The target is the putative iron-sulfur cluster insertion protein ErpA from Cupriavidus metallidurans: MNAVAEAPATEDVPAPFVFTDSAADKVKQLIEEEGNAELKLRVFVQGGGCSGFQYGFTFDEDVNEDDTTMVKNGVTLLIDSMSYQYLVGAEIDYKEDINGAQFVIKNPNASTTCGCGSSFSV

Our starting binder is an antibody Fv: VH: QVQLVQSGAEVKKPGASVKVSCKAFGYRIRYFDIHWVRQAPGQGLEWVGWISPGFVGTNYAQKFQGRVTMTRDTSISTAYMELSRLRSDDTAVYYCARFLASHWKLDIWGQGTMVTVSS VL: DIQMTQSPSSVSASVGDRVTIACRASESVKSLLNWYQQRPGKAPQLLIYAASSLQSGVPSRFSGSGSGTDFTLTINSLQPEDFATYYCQQSFAIPMTFGGGTKLEIK

Predicted structure:
């Protein structure tokens, strides 16, 4: 009798990027409004900007072989292999208050963040 | 087919403003970043800035900061670039182009809009 | 800003020749370098992306190579329609920057 041994506990490997429920729900809403189930959110980083690096967000239907892919609440997030190193451990959130609504990134790799929140340094 | 169609040529006096439109066909402009690039007569290409989908914002080259505003109207799949306090050295062809972040490329370009600034 | 230096600024060549255009970045752009063709009076058209990847619909006589700071566009067996100006462009950093261009004249 060999019962299947209990698999090793699934490690609590930190997701390389955190996508909050608030952010995932907002993206899901936008995808549903567009009527295109193939849409995914791509996050990327370019050099430059007021603090040395700039976040970018775009919708994408395609997935590259070397993309990092994460799914939350039925929404797929993509990070390209070049941007990955700048985003490890970062969190994307969506905040909505009386001053407006926007996506916000909390990035542990950032040593500074521009006042606008869209650029950072390491 | 995916296509970007820009508004027609403009002649302006120094100190005025110009607003160039860029209408997308075959895709929704909300999905992709739109970059603006200009080319003075007989010169090379110069990046002006970009506007990202919906909720992320804009980024402008430092030399245009304070004079350029990029907007979009997703209901008509149209991006806009407005340049104020025009000078004669702003005379150029202004292009919009789609940026595909998956491949880091400007793959679809508008036909260009000539803006002439003369007294 | 990352400065992109192209050489030569112009070149004259005959149909059937092989032409090589160089592009140097002032600092590493990894492989995030694109090449564009611009015919007189027309918008730029993408030829090569990611240093060496051929854009769909572009003839295979065009090729790109390089990484880091030094990049090359090669046109094998020049055709009459290849008369144009060629630009390199880096996507690694904002502002995105272009080389000064190389004007190819065909005899």
């Amino acid at each position: 009798m060999n019962a299947v041994a209990e698999a090793p506990a699934t490690e609590d490997v930190p997701a390389p990027f955190v996508f909050t429920d608030s952010a995932a729900d907002k993206v899901k809403q936008l995808i549903e409004e567009e009527g295109n189930a193939e849409l995914k959110l791509r996050v990327f980083v370019q050099g430059g900007g007021c603090s040395g690096f700039q976040y970018g967000f775009t919708f994408d239907e395609d997935v590259n072989e070397d993309d990092t892919t994460m799914v939350k609440n039925g929404v797929t997030l993509l990070i390209d292999s070049m941007s990955y190193q700048y985003l490890v451990g970062a969190e994307i959130d969506y905040k909505e208050d009386i001053n407006g609504a926007q996506f916000v990134i909390k990035n542990p790799n950032a040593s500074t963040t521009c006042g606008c929140g869209s650029s950072f340094s390491v | 087919q995916v296509q970007l169609v820009q508004s027609g040529a403009e002649v302006k006096k120094p100190g005025a403003s110009v607003k160039v439109s860029c209408k997308a066909f075959g895709y929704r402009i909300r999905y992709f970043d739109i970059h603006w690039v200009r080319q003075a007569p007989g010169q090379g290409l110069e990046w002006v800035g970009w506007i990202s989908p919906g909720f992320v914002g804009t980024n402008y080259a430092q030399k245009f900061q304070g004079r350029v505003t990029m907007t979009r109207d997703t209901s008509i799949s149209t991006a806009y670039m407005e340049l104020s306090r025009l000078r004669s050295d702003d005379t150029a062809v202004y292009y919009c182009a789609r940026f595909l972040a998956s491949h880091w490329k400007l793959d679809i370009w508008g036909q260009g809009t000539m803006v002439t600034v003369s007294s | 800003d990352i400065q992109m230096t192209q050489s030569p600024s112009s070149v004259s060549a005959s149909v059937g020749d092989r032409v090589t255009i160089a592009c140097r970045a002032s600092e590493s752009v990894k492989s995030l370098l694109n090449w564009y063709q611009q015919r007189p009076g027309k918008a730029p058209q993408l030829l090569i992306y990611a240093a060496s990847s051929l854009q769909s619909g572009v003839p295979s006589r065009f090729s790109g190579s390089g990484s880091g700071t030094d990049f090359t566009l090669t046109i094998n067996s020049l055709q009459p329609e290849d008369f144009a100006t060629y630009y390199c462009q880096q996507s690694f950093a904002i502002p995105m920057t272009f080389g000064g261009g190389t004007k190819l004249e065909i005899k």

The site centres on the target's strands, around F44, Q46 and the stretch from Q54 to D60. Heavy Y31 pairs its backbone with target F59, while heavy R28 and heavy R30 form salt bridges with target E34, on a helix. Heavy F55 lies among hydrophobic side chains, CDR-H3 covers target F44, and CDR-L3 hydrogen-bonds to target Q46 and G47.

From here on, binder residues carry the word heavy or light, and all others belong to the target. Numbering runs sequentially along each chain. Every structure and outcome we discuss is computed rather than measured. We compare each candidate with the current lead, initially the starting design.

Problem: Heavy F32, in CDR-H1, only grazes T58 and F59. Does heavy F32I make a better binder?

Solution: No, predicted binding is about the same. Isoleucine skims the same two residues, and heavy R30 moves its salt bridge from E34 to E33. Probably neither hydrophobic side chain has enough contact to matter.

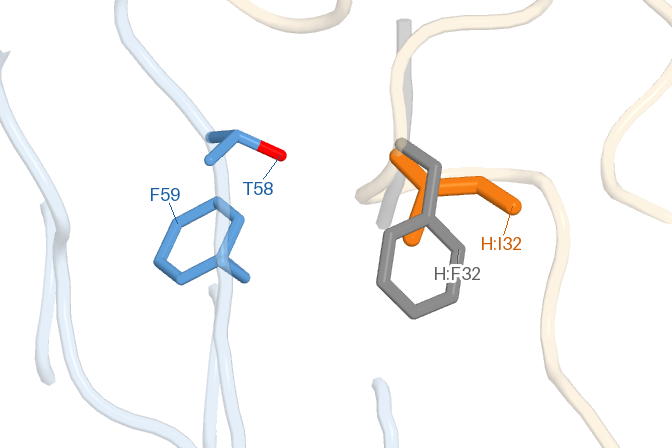
Heavy F32I beside target T58 and F59, with the old side chain gray, the new one orange and target residues blue. Only one of the repeated predictions is pictured each time, with dashes for its possible hydrogen bonds; only those that persist from model to model count as bonds in the text.

Problem: Light S91, in CDR-L3, hydrogen-bonds to Q46 through its backbone. Which binds more strongly, light S91V or the current lead?

Solution: The current lead is predicted to. With valine that hydrogen bond disappears, as do both salt bridges to E34. Valine branches close to the main chain, so it may nudge the loop out of position.

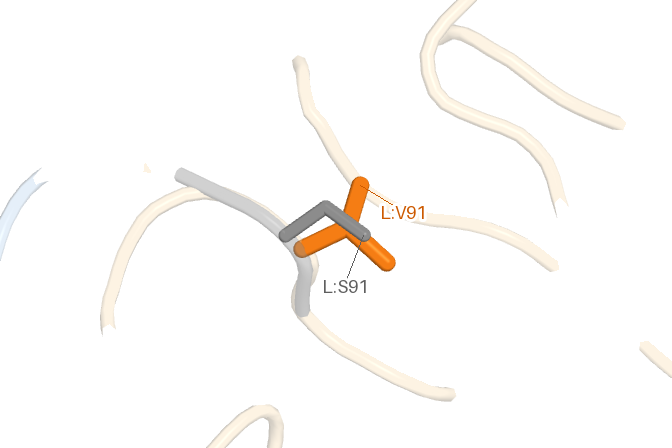
Light S91V, with no target residue near enough to be drawn.

Problem: Return to heavy F32 and its faint contact with T58 and F59. Is heavy F32K good or bad for binding?

Solution: Good, by prediction, and this candidate becomes the current lead. Lysine forms a salt bridge with D60 and a hydrogen bond to the F59 backbone, while heavy Y31 gains a hydrogen bond to N36. A long, positively charged side chain seems to use polar partners that phenylalanine and isoleucine cannot.

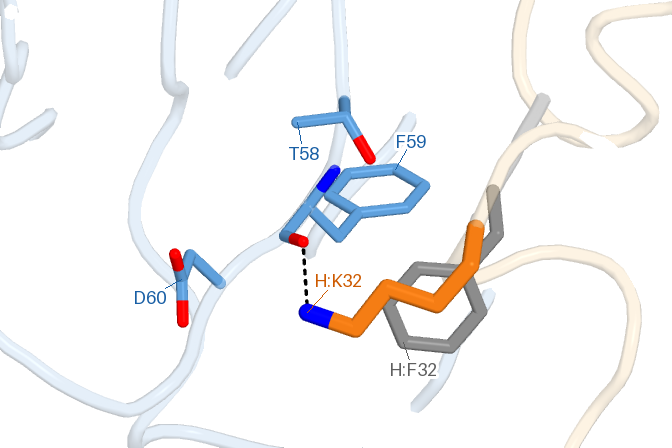
Heavy F32K with target T58, F59 and D60.

Problem: Heavy F55, in CDR-H2, rests against L41, F57, T58 and F59. Does heavy F55H improve the binder?

Solution: No, it is predicted to weaken it. Histidine gives up that packing and merely brushes K26, Y94, A101 and F103. Heavy Y31 and heavy K32 also lose their hydrogen bonds to the F59 backbone. A smaller, more polar ring probably suits this greasy patch poorly.

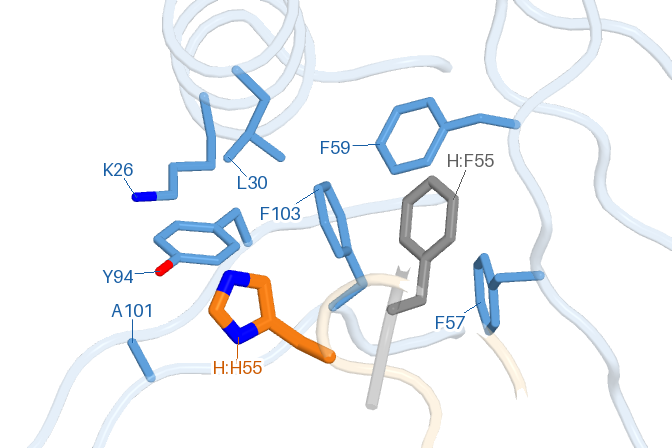
Heavy F55H among target K26, L30, F57, F59, Y94, A101 and F103.

Problem: Heavy Y31, in CDR-H1, lies against E34, L39 and F59, hydrogen-bonds to N36, and holds T58 and F59 through its backbone. How does heavy Y31M rank against the current lead?

Solution: In the prediction, the current lead probably binds more strongly. Methionine keeps the backbone bonds and touches L39 and E61, but loses the N36 bond and the packing with E34 and F59. Heavy K32 switches from D60 to E61. Tyrosine's ring and hydroxyl may both contribute.

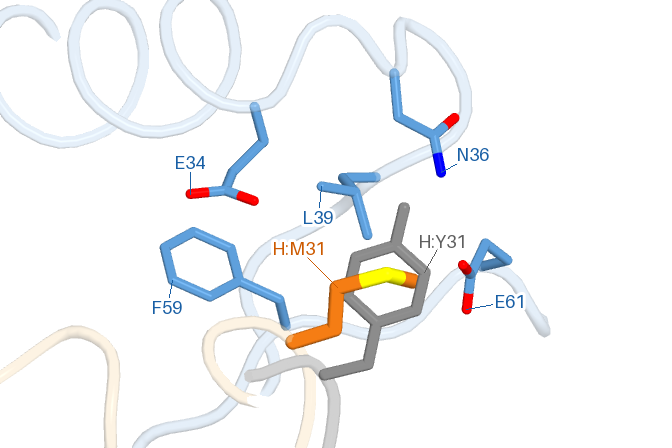
Heavy Y31M with target E34, N36, L39, F59 and E61.

Problem: Heavy R30, in CDR-H1, leans on E34 and forms a salt bridge with it. Is heavy R30S good or bad?

Solution: Neither, as computed. Serine hydrogen-bonds to E34, heavy R28 settles against that glutamate, and heavy W50 meets F44 and Q46, while heavy Y31 and heavy F55 lose some contacts. The salt bridge appears replaceable. We keep arginine in the current lead.

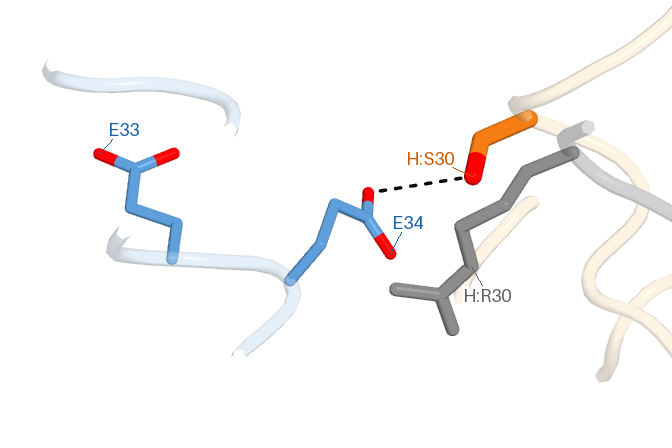
Heavy R30S beside target E33 and E34.

Problem: Consider light S91 again, with its backbone bond to Q46. Does light S91H give a better binder?

Solution: No, the modelled binding is much the same. Histidine preserves the Q46 bond. Elsewhere heavy V56 engages S121, while hydrogen bonds to N36 and Q54 are lost. Set beside valine, this suggests that backbone placement matters more here than side-chain size.

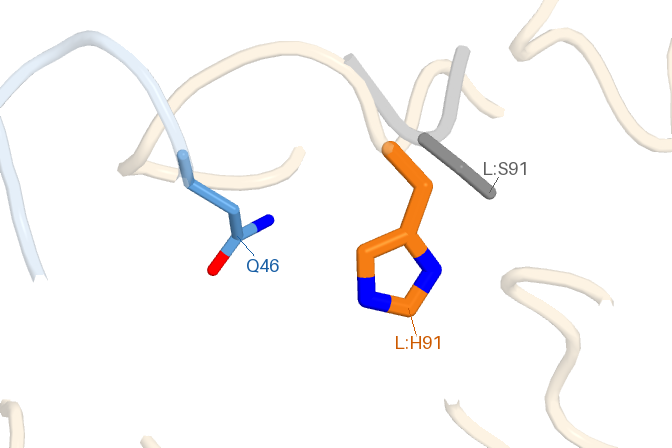
Light S91H beside target Q46.

Problem: Heavy R30 still has its packing and salt bridge with E34. Which binds more strongly, heavy R30K or the current lead?

Solution: The prediction favors the current lead. Lysine keeps both interactions, so the local contacts do not explain the result. Heavy F55 does lose touch with L41 and T58, which may matter. Notice that conserving the charge fares worse than removing it with serine.

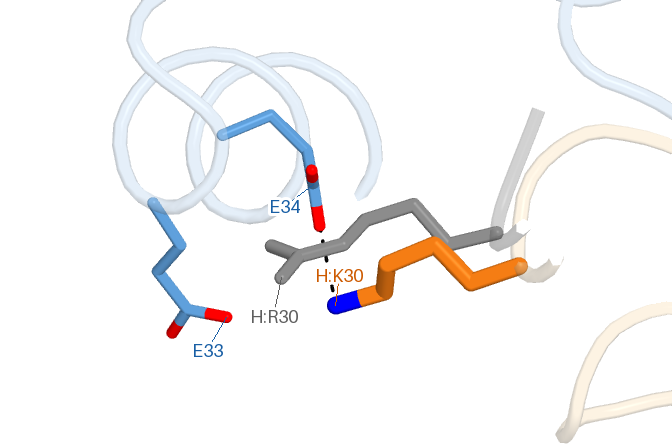
Heavy R30K beside target E33 and E34.

Problem: In the current lead, heavy R28 of CDR-H1 only just reaches E34. Is heavy R28Y good or bad for binding?

Solution: Bad, according to the prediction. Tyrosine makes equally little contact, while heavy Y31 loses N36 and light K30 loses M82. Removing a positive charge near an acidic surface could cost something, but the contacts offer no clear explanation.

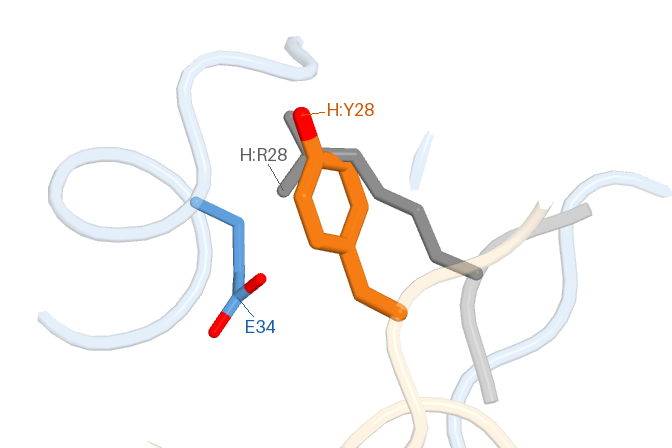
Heavy R28Y beside target E34.

Problem: Heavy V56, in CDR-H2, grazes S121; light S91 has its backbone bond to Q46; and light A93, also in CDR-L3, rests on G47. Does heavy V56Y with light S91N/A93H make a better binder?

Solution: No, a worse one is predicted. The tyrosine lies along Y55, G56 and F57 and hydrogen-bonds to the Y55 backbone. The asparagine retains the Q46 bond, but the histidine scarcely meets G47 and G48. Heavy Y31 loses its T58 bond, and light I94 leaves Q54. The losses may outweigh the gains, though we cannot blame any single mutation.

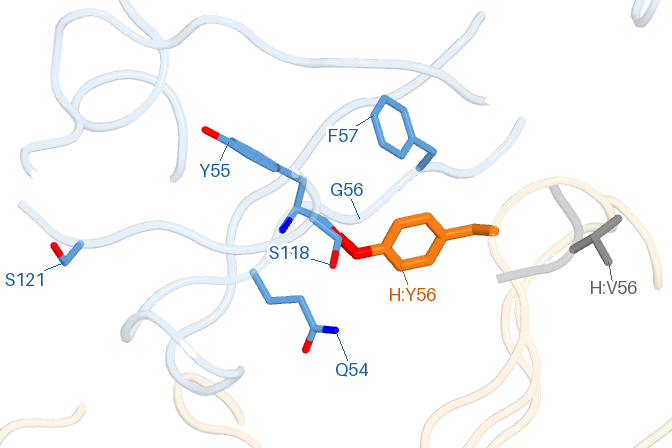
Heavy V56Y with target Q54, Y55, G56, F57, S118 and S121.

Problem: Heavy R30 pairs with E34, light K30 in CDR-L1 touches M82, and light A93 sits on G47. How does heavy R30H with light K30F/A93S rank against the current lead?

Solution: They look equivalent in predicted binding. Histidine packs against E34 and hydrogen-bonds to it. Phenylalanine leaves M82 and brushes Y86, while serine keeps G47 and adds a bond to the G48 backbone. The mutations may each be mild, or their effects may cancel.

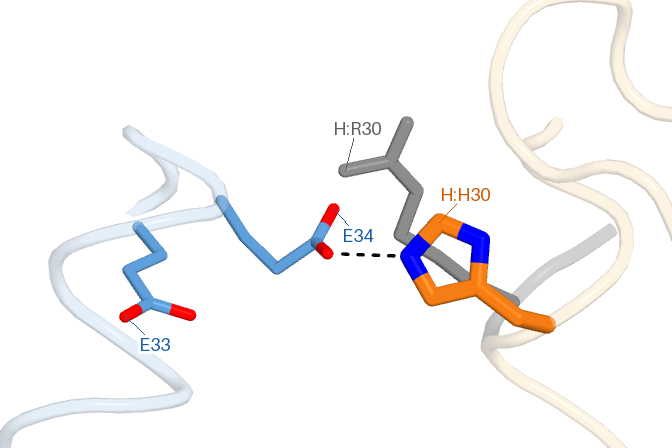
Heavy R30H beside target E33 and E34.

Problem: Heavy V56 has only its glancing contact with S121. Is heavy V56N good or bad?

Solution: Good, with a slight predicted gain, and it joins heavy F32K in the current lead. Asparagine makes no lasting contact with the target, so contacts do not account for this. Perhaps a polar residue sits more comfortably in this part of the loop.

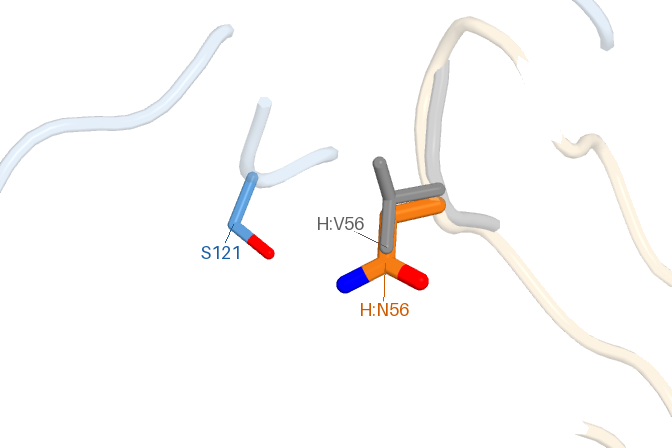
Heavy V56N beside target S121.

Problem: Heavy R30 forms its salt bridge with E34, while heavy G54 and heavy G57, in CDR-H2, have no consistent target partner. Does heavy R30S/G54A/G57I improve the binder?

Solution: No, computed binding is about level. Serine hydrogen-bonds to E34, alanine touches F59, and isoleucine reaches target F57 and F120. Heavy S52 gains a bond to the target's F57 backbone. However, heavy Y31 loses its packing and backbone pairing with F59, and heavy N59 loses Q54. The new contacts may simply be traded for old ones.

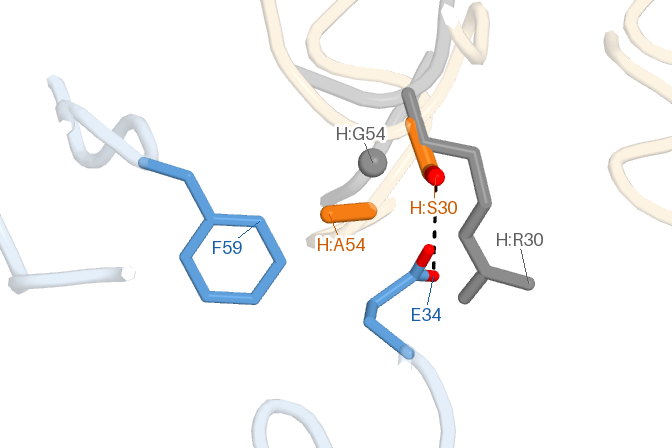
Heavy R30S/G54A with target E34 and F59.

Problem: Again heavy R30 pairs with E34 and heavy G57 lacks a partner; light F92, in CDR-L3, bonds backbone to backbone with G47. Which binds more strongly, heavy R30S/G57I with light F92I, or the current lead?

Solution: The candidate appears slightly stronger in the prediction and becomes the current lead. Heavy S30 bonds to E34, heavy I57 meets target F57 and F120, and light I92 keeps the G47 bond. Heavy S52 again gains its hydrogen bond. This time heavy Y31 retains its backbone pairing with F59, though it loses the packing. That may help, but this candidate differs from the previous one at both heavy 54 and light 92, so no single mutation earns the credit.

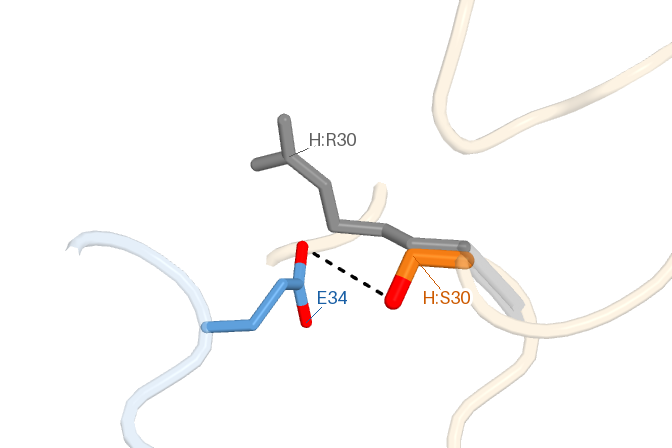
Heavy R30S beside target E34.

Problem: Light I94, in CDR-L3, lies against Q46 and Q54 and pairs its backbone with G47. Is light I94L good or bad?

Solution: Neither, by prediction. Leucine keeps those contacts and adds a backbone bond to G49, but CDR-L1 loses M82 and heavy I57 loses target F57. The two similar side chains seem to do the same job, and the current lead stays.

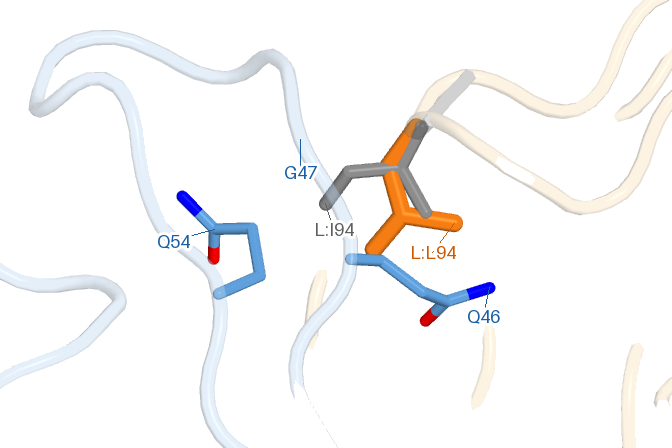
Light I94L with target Q46, G47 and Q54.

Problem: Heavy A101, in CDR-H3, rests on F44. Does heavy A101I make a better binder?

Solution: No, it is expected to bind more weakly. Isoleucine touches both R42 and F44, but heavy Y31 loses its packing with E34 and its backbone bonds to T58 and F59. The extra bulk probably shifts the binder enough to disturb CDR-H1.

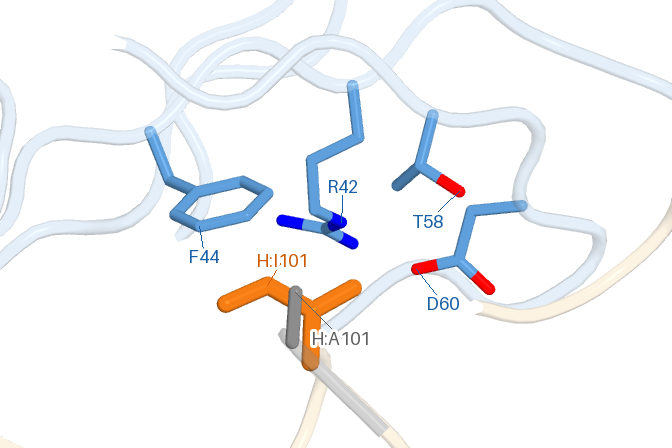
Heavy A101I with target R42, F44, T58 and D60.

The best design of the series carries heavy R30S/F32K/V56N/G57I and light F92I. It is predicted to bind far better than the start, with a confidently modelled interface. Its sequence is: VH: QVQLVQSGAEVKKPGASVKVSCKAFGYRISYKDIHWVRQAPGQGLEWVGWISPGFNITNYAQKFQGRVTMTRDTSISTAYMELSRLRSDDTAVYYCARFLASHWKLDIWGQGTMVTVSS VL: DIQMTQSPSSVSASVGDRVTIACRASESVKSLLNWYQQRPGKAPQLLIYAASSLQSGVPSRFSGSGSGTDFTLTINSLQPEDFATYYCQQSIAIPMTFGGGTKLEIK

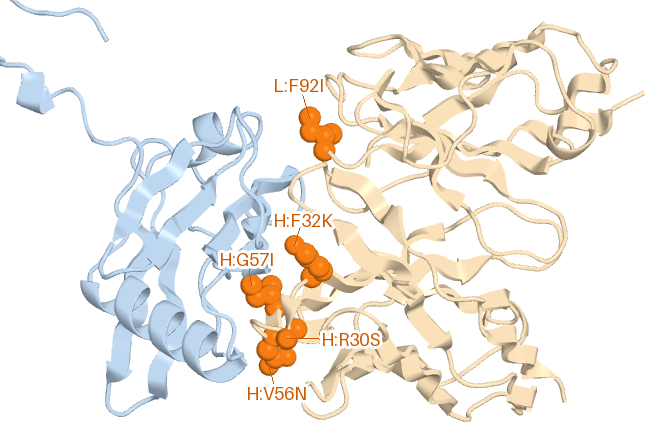
The whole final complex, with the target pale blue, the binder pale orange and side chains that differ from the start as orange spheres.

What, then, does this target want from a binder? Along T58 to D60, the predictions favor backbone pairing from CDR-H1, probably best with tyrosine at heavy 31, and a lysine at heavy 32 that reaches D60. That lysine gives the clearest gain from a single mutation. They also favor a hydrophobic ring at heavy 55, against L30, L41, F57 and F59, and a small residue at heavy 101, over F44. Heavy F99 and heavy W104 also cover F44, though no candidate tests them.

At Q46 and G47, the favored designs keep the CDR-L3 backbone bonds, with serine or histidine at light 91 and isoleucine or leucine at light 94. Near E34, serine serves as well as arginine at heavy 30. Asparagine is slightly preferred to valine at heavy 56, while isoleucines at heavy 57 and light 92 have support only as part of a combination.

The predictions argue against histidine at heavy 55, isoleucine at heavy 101, valine at light 91, tyrosine at heavy 28 and lysine at heavy 30. Above all, they favor adding contacts only where the backbone bonds to Q46, G47, T58 and F59 survive.